# Mutating a nanobody against a putative thioesterase

The target is a putative thioesterase domain-containing protein from Oceanospirillales. All structures and binding effects here are computed, not measured.

Target: MLRAMEVDYRLYDGKQLQLTCPLSPNINDKGTFFGGSMSALTTICGWTMTSLKALEAGVNCDAVIAEQNLQFLTPARSELTAICECTTPETFTSCLQAGRRARLDLTVSLHSDGECVANFSGRYVAIPT

Starting nanobody: QVQLQESGGGLVQPGGSLRLSCAASGTFYGLLAMGWYRQAPGKERELVASIILDNYINYAESVEGRFTISRDNVKNTLYLQMNSLKPEDTAMYYCRDRLTNSWGQGTQVTVSS

A model of the two together, with the target as the first chain:
């Protein structure tokens, strides 16, 4: 499913993660972005950030989402960019390095044509494997 | 699930070069966080090189300056260019998707005269 959406990773610099997703394979019958694709992109953006932060802590983890909220603000009619910024909390790293589960609360904004079209928040849990 | 297939290993003389390839399938995010690992007989598997996107790259000290990791997101393929090969580089080389903890089957590199 998500490969059919043509998700691409534009940027990761250790703090900000950006994913992109083109309109064409994700278009609804009104010529706008399918809401399910918008939800998937934000969820995966947060999941990816959590996974990257766990790798940077030196711990192999499974990441799961425990809670999420997505607010659709306006229809999107072009390529989406999902943006997540995270400075890793010290407790996240210390918990993982001690072999414990660690929580990460993230927000992701979706942008289309320079406009924010949705806001996402999610509670993720990294689980050492 | 992500499936990984390594290729490009073989027998090479000291000072020679090889390029390893790792073809990936079943990934929705491409080759975001990848690594090459190696295991010599009787030793533990060790990290050789890791990459996030195209710009967050780390190498083991023993290969720095000789090996180059790269990826082609269009072909969904990870590469390891290995130059100035030494007998101590002899090992089974594995590709790993670090986000899903998925491993390939490995490709043998043997550096011997």
């Amino acid at each position: 499913m998500l490969r059919a959406m043509e998700v691409d990773y534009r940027l990761y610099d250790g703090k900000q993660l950006q994913l992109t997703c083109p309109l064409s394979p994700n278009i609804n019958d009104k010529g706008t972005f399918f809401g399910g694709s918008m939800s998937a992109l934000t969820t995966i953006c947060g999941w990816t950030m959590t996974s990257l932060k766990a790798l940077e802590a030196g711990v192999n983890c499974d990441a799961v989402i425990a809670e999420q909220n997505l607010q659709f603000l306006t229809p999107a009619r072009s390529e989406l960019t999902a943006i997540c910024e995270c400075t890793t909390p010290e407790t996240f790293t210390s918990c993982l390095q001690a072999g414990r589960r660690a929580r990460l609360d993230l927000t992701v904004s979706l942008h289309s044509d320079g406009e924010c079209v949705a806001n996402f928040s999610g509670r993720y849990v990294a689980i050492p494997t | 699930q992500v499936q990984l297939q390594e290729s490009g290993g073989g027998l090479v003389q000291p000072g020679g070069s090889l390029r390893l390839s790792c073809a990936a399938s079943g990934t929705f995010y491409g080759l975001l966080a990848m690594g090459w690992y190696r295991q010599a007989p009787g030793k533990e598997r060790e990290l050789v090189a890791s990459i996030i996107l195209d710009n967050y790259i780390n190498y083991a000290e023993s290969v720095e300056g000789r090996f180059t990791i790269s990826r082609d997101n269009v072909k969904n393929t990870l590469y390891l260019q290995m130059n100035s090969l030494k007998p101590e580089d002899t090992a089974m080389y594995y590709c790993r998707d670090r986000l899903t903890n998925s491993w390939g089957q490995g490709t043998q590199v043997t550096v011997s005269s």

Numbering runs sequentially along each chain, without an antibody scheme. Mutations are always in the binder, and the residues they contact are the target's.

Initially, the binder's CDR1 loop lies against target Leu2, Arg3, Tyr9 and Trp47. CDR2 covers Tyr9, Leu11, Tyr12 and Leu52, while CDR3 reaches Trp47, Ser51, Leu55 and Asn60.

## Round 1: Phe28Trp and Ile52Glu

Problem: Phe28 (CDR1) touches target Leu2, and Ile52 (CDR2) touches Tyr12 and Leu52. After Phe28Trp and Ile52Glu, how well does the nanobody bind?

Solution: Probably less well, and the model cannot place it reliably. A charge among hydrophobic neighbours may be costly, but either mutation could be responsible. Both are dropped.

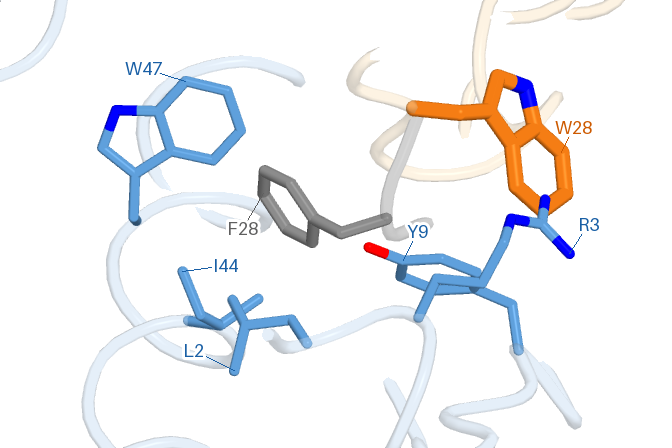
Phe28Trp overlaid on the earlier pose near target Leu2 and Trp47, with the old side chain gray, the new orange and target residues blue. Only one of the repeated predictions is pictured each time, with dashes for its possible hydrogen bonds; the description keeps to bonds found in a majority of the models.

## Round 2: Leu53Ile and Leu99Tyr

Problem: Leu53 (CDR2) meets target Tyr9, Leu11 and Tyr12; Leu99 (CDR3) meets Trp47 and Ser51. Would Leu53Ile with Leu99Tyr make a poorer binder?

Solution: Yes, by prediction. No dependable pose emerges to show why, and the starting design stays.

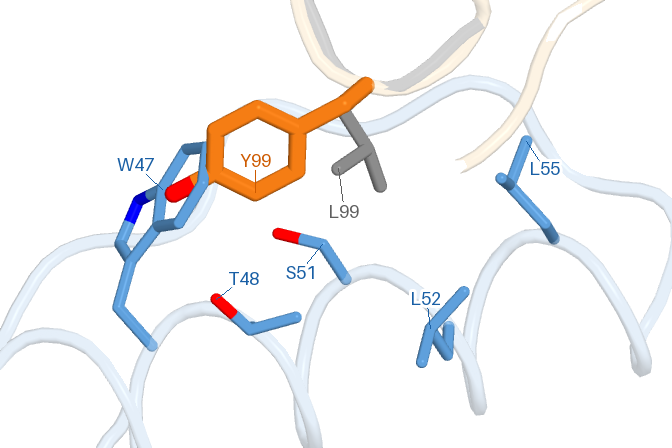
Leu99Tyr overlaid on the earlier pose near target Trp47 and Ser51.

## Round 3: Tyr56Arg and Thr100Ser

Problem: Binder Tyr56 (CDR2) grazes target Glu56, and Thr100 (CDR3) has no lasting contact. What do Tyr56Arg and Thr100Ser do to affinity?

Solution: They raise predicted affinity greatly, giving a new running best. Arg56 forms a salt bridge with Glu56, packs against Tyr12 and Asp13, and hydrogen-bonds to Asp13's backbone. Ser100 makes no steady contact. A positive charge plausibly suits this acidic patch, though arginine is not tested alone.

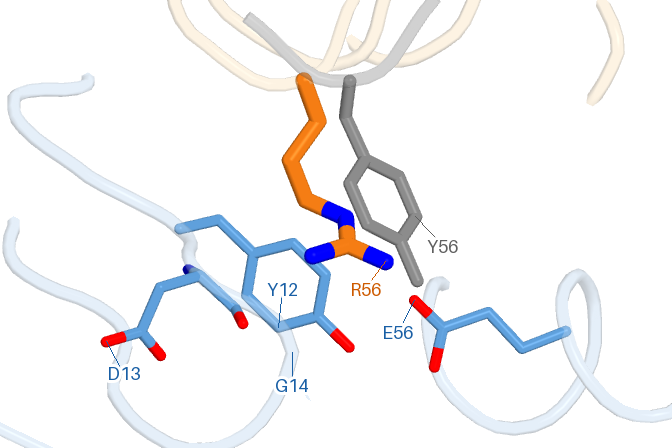
Tyr56Arg beside target Tyr12, Asp13 and Glu56.

## Round 4: Ile52Leu and Arg98Met

Problem: Binder Ile52 rests on target Leu52, and Arg98 (CDR3) on Leu55. Can Ile52Leu with Arg98Met be regarded as beneficial?

Solution: No, the pair is predicted to be strongly detrimental and is discarded. The pose is too uncertain to reveal a cause.

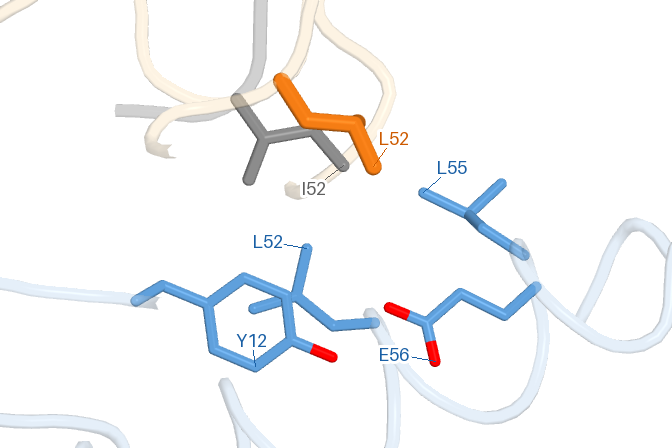
Ile52Leu near target Tyr12, Leu52 and Leu55.

## Round 5: Tyr29Phe

Problem: Tyr29 (CDR1) lies against target Trp47. Would Tyr29Phe bind less well than the running best?

Solution: No, it is expected to bind better, and is kept. Phe29 retains Trp47 and adds Thr48, while binder Ile52 regains Tyr12. Without its hydroxyl, the ring may settle more easily into largely nonpolar surroundings.

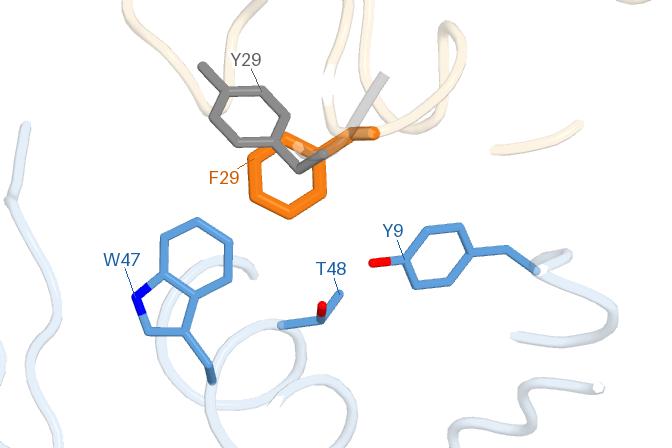
Tyr29Phe beside target Trp47 and Thr48.

## Round 6: Leu53Ala and Arg96Ile

Problem: Leu53 spans target Tyr9, Leu11 and Tyr12; Arg96 (CDR3) hydrogen-bonds to Asn60. After Leu53Ala and Arg96Ile, how well does the nanobody bind?

Solution: Probably better, so both carry forward. Ala53 touches only Tyr12, and Ile96 has no steady partner. The binder shifts, with Phe29 exchanging Trp47 for Val7, Asp8 and Leu19. Smaller side chains may permit this seating, but neither mutation can be credited individually.

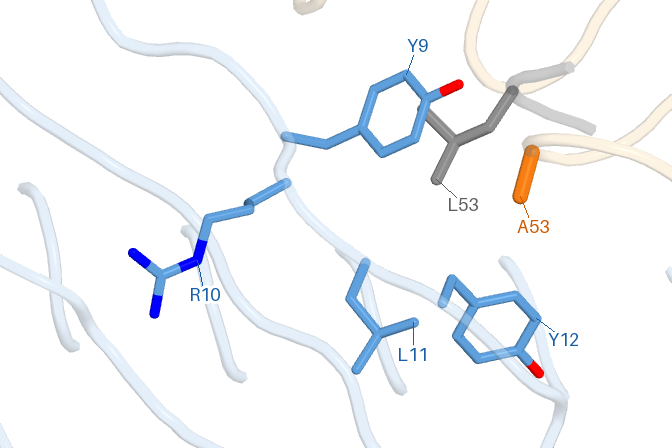
Leu53Ala near target Tyr9, Leu11 and Tyr12.

## Round 7: Ala33Phe

Problem: Ala33 (CDR1) just brushes target Leu52 and Leu55. Would Ala33Phe make a poorer binder?

Solution: Yes, a much poorer one in the model, so alanine stays. Phe33 packs against Leu52, but binder Phe29, Ile52 and Arg56 lose Thr48, Tyr12 and Asp13, respectively. The ring probably wedges the surfaces apart.

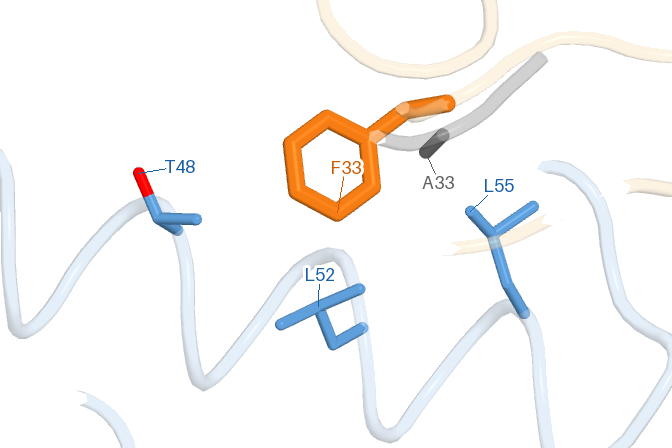
Ala33Phe beside target Leu52 and Leu55.

## Round 8: Gly30Arg

Problem: Gly30 (CDR1) hardly reaches target Asp8. What does Gly30Arg do to affinity?

Solution: Nothing meaningful; predicted affinity holds steady and glycine remains. Arg30 forms a salt bridge with Asp8, packs against Tyr9 and hydrogen-bonds to its backbone. The cost of shedding water and immobilizing a long side chain may cancel these gains.

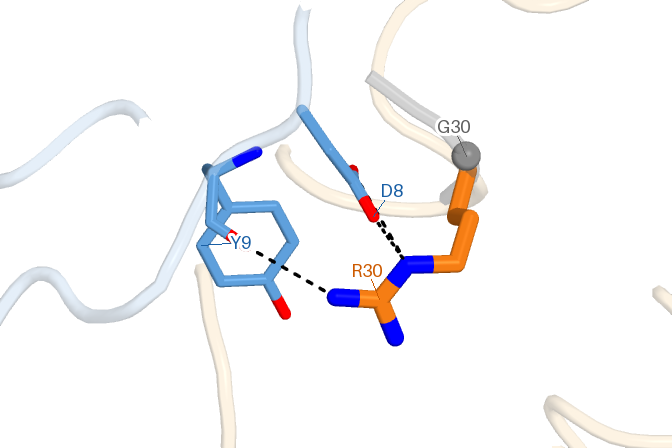
Gly30Arg beside target Asp8 and Tyr9.

## Round 9: Phe28Met and Asp54Trp

Problem: Phe28 now touches target Leu2 and Trp47, and Asp54 (CDR2) hydrogen-bonds to Tyr9. Can Phe28Met with Asp54Trp be regarded as beneficial?

Solution: No, the pair is computed to be detrimental and is dropped. Met28 keeps both partners, whereas Trp54 only skims Tyr9. The lost hydrogen bond is a plausible cause, though methionine may contribute.

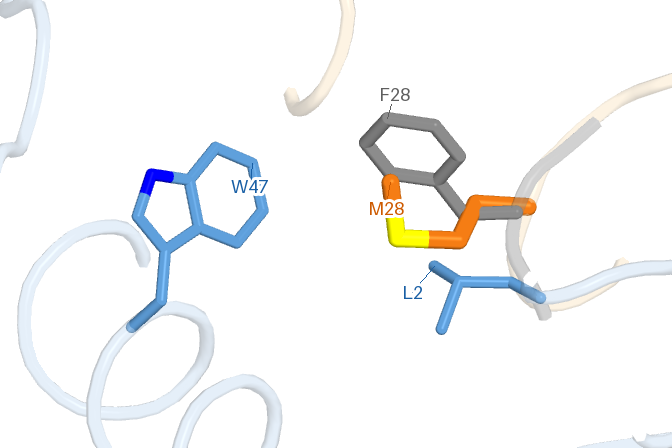
Phe28Met beside target Leu2 and Trp47.

## Round 10: Gly30Tyr

Problem: Gly30 sits at the fringe of target Asp8. Would Gly30Tyr bind less well than the running best?

Solution: No, about as well by prediction, and it is not adopted. Tyr30 contacts Val7, Asp8, Tyr9 and Leu19, and hydrogen-bonds to Thr48. However, binder Phe29 loses Val7 and Asp8, and Phe28 loses Trp47, suggesting that the ring largely trades contacts with its neighbours.

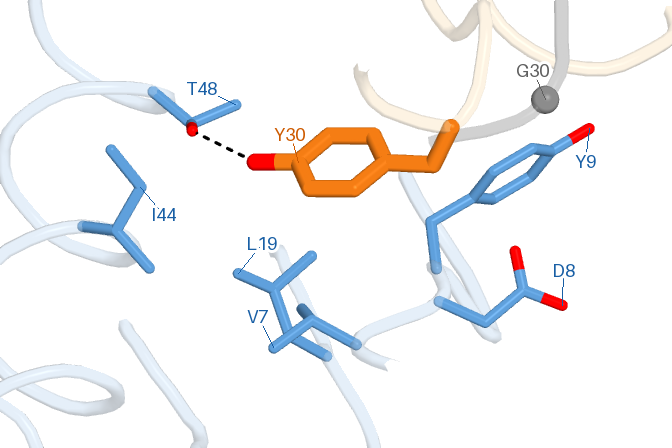
Gly30Tyr among target Val7, Asp8, Tyr9, Leu19 and Thr48.

## Round 11: Leu99Ile

Problem: Leu99 now only grazes target Trp47, Ser51 and Leu52. After Leu99Ile, how well does the nanobody bind?

Solution: Probably less well, so leucine stays. Ile99 packs against Trp47 and Leu52, contacts that do not explain the decline.

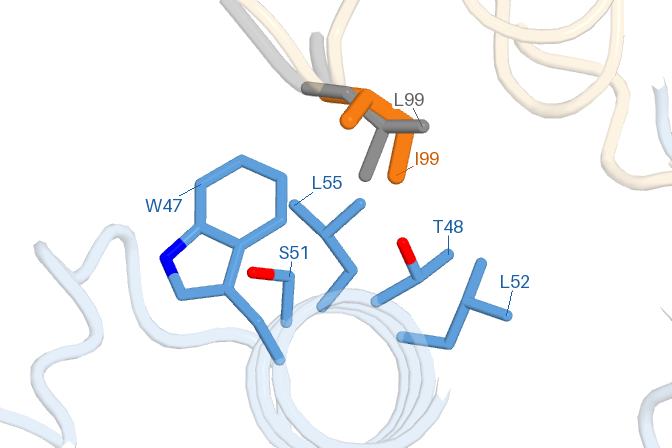
Leu99Ile near target Trp47, Ser51 and Leu52.

## Round 12: Leu32Phe

Problem: Leu32 (CDR1) leans on target Tyr9. Would Leu32Phe make a poorer binder?

Solution: Yes, it is predicted to be far poorer and is set aside. Phe32 keeps Tyr9 and adds Thr48, but binder Phe29 loses Asp8 and Tyr9, and Ala53 loses Tyr12. The larger ring seems to crowd its neighbours.

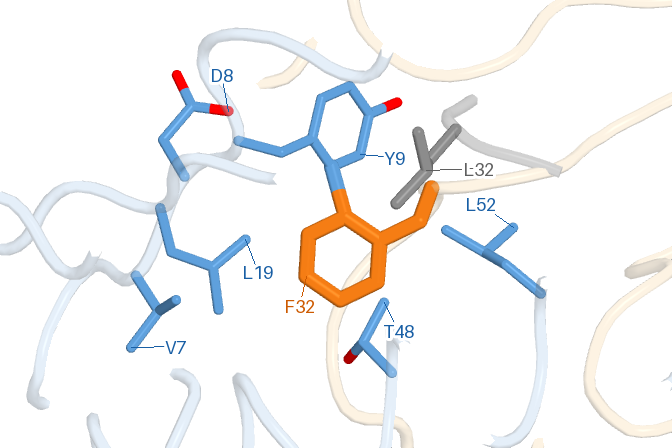
Leu32Phe near target Tyr9 and Thr48.

## Round 13: Gly30Ala and Arg98Gln

Problem: Gly30 skims target Asp8, and Arg98 lies along Leu55. What do Gly30Ala and Arg98Gln do to affinity?

Solution: Computed affinity changes little, and the running best stands. Ala30 has no persistent contact, while Gln98 still packs against Leu55, suggesting that position 98 does not require a charge.

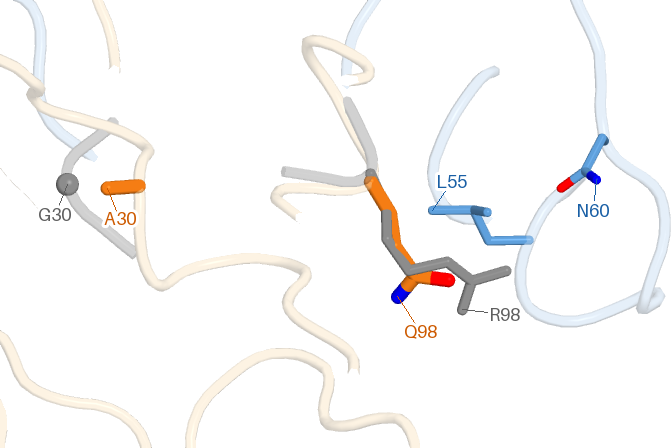
Arg98Gln, from the variant also carrying Gly30Ala, near target Leu55 and Asn60.

## Round 14: Ala53Trp

Problem: Ala53 sits against target Tyr12. Can Ala53Trp be regarded as beneficial?

Solution: No, it is predicted to be severely detrimental, so alanine remains. Trp53 touches Tyr12, Asp13 and Gly14 and hydrogen-bonds to Glu56, but the binder moves: Phe28 loses Trp47, and Phe29 loses Val7 and Asp8. Accommodating this bulk apparently unseats CDR1.

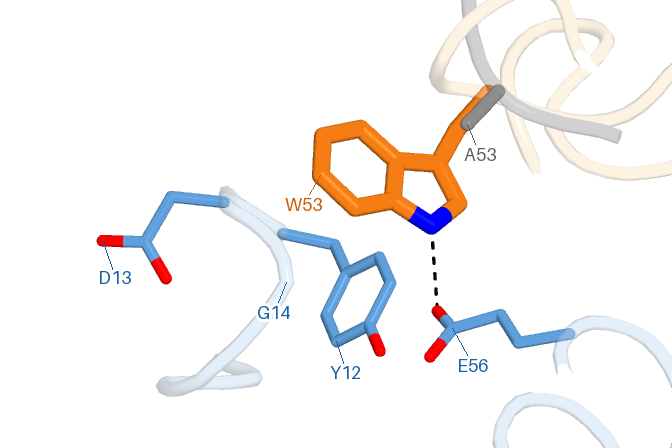
Ala53Trp near target Tyr12, Asp13, Gly14 and Glu56, with the old binder overlaid on the new pose.

## Round 15: Arg98Trp

Problem: Arg98 packs against target Leu55. Would Arg98Trp bind less well than the running best?

Solution: Yes, much less well in the model, and it is not kept. Trp98 retains Leu55 and adds a hydrogen bond to Asn60, so the contacts leave the drop unexplained.

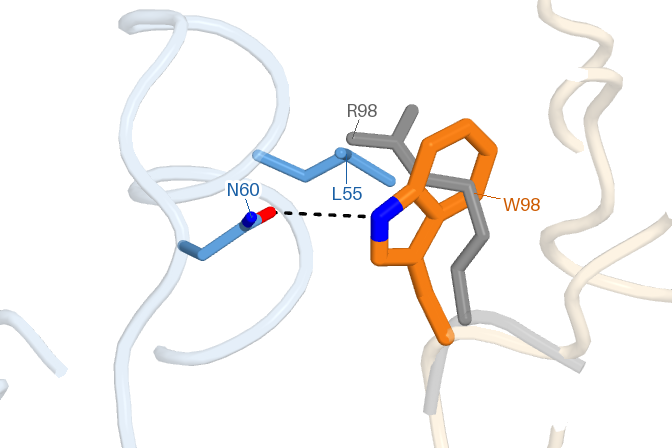
Arg98Trp beside target Leu55 and Asn60.

## The final design

The overall best comes from round 6 and carries Tyr29Phe, Leu53Ala, Tyr56Arg, Arg96Ile and Thr100Ser. It is predicted to bind far better than the start, with moderate confidence in the modelled interface.

Final nanobody: QVQLQESGGGLVQPGGSLRLSCAASGTFFGLLAMGWYRQAPGKERELVASIIADNRINYAESVEGRFTISRDNVKNTLYLQMNSLKPEDTAMYYCIDRLSNSWGQGTQVTVSS

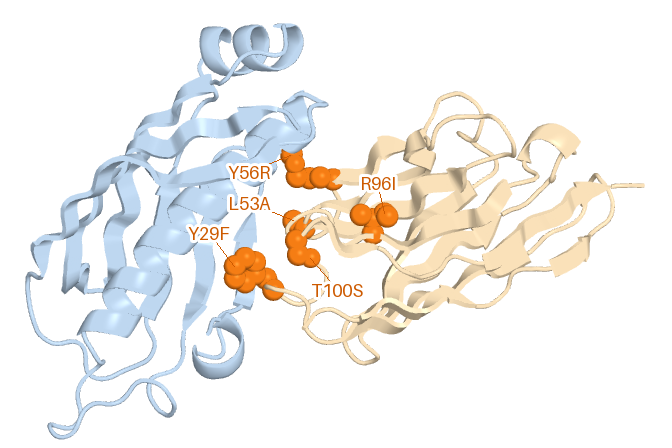
The final complex, with the target pale blue, the binder pale orange and side chains that differ from the start as orange spheres.

## What this target wants

The predictions favor a snug hydrophobic CDR1: Phe28 against target Leu2 and Trp47, Phe29 among Val7, Asp8, Tyr9, Leu19 and Thr48, and Leu32 on Tyr9. In CDR2 they favor nonpolar Ile52 and small Ala53 against target Tyr12, with positively charged Arg56 facing Asp13 and Glu56. Binder Asp54 and framework Arg71 supply hydrogen bonds to target Tyr9.

In CDR3, they favor leucine at 99 and a flexible polar side chain, arginine or apparently glutamine, at 98 against target Leu55. Binder position 30 tolerates varied side chains without predicted gain.

Above all, the predictions favor avoiding large aromatic rings at binder positions 32, 33, 53 and 98. Each adds contacts locally yet sharply weakens modelled binding, usually while costing contacts elsewhere.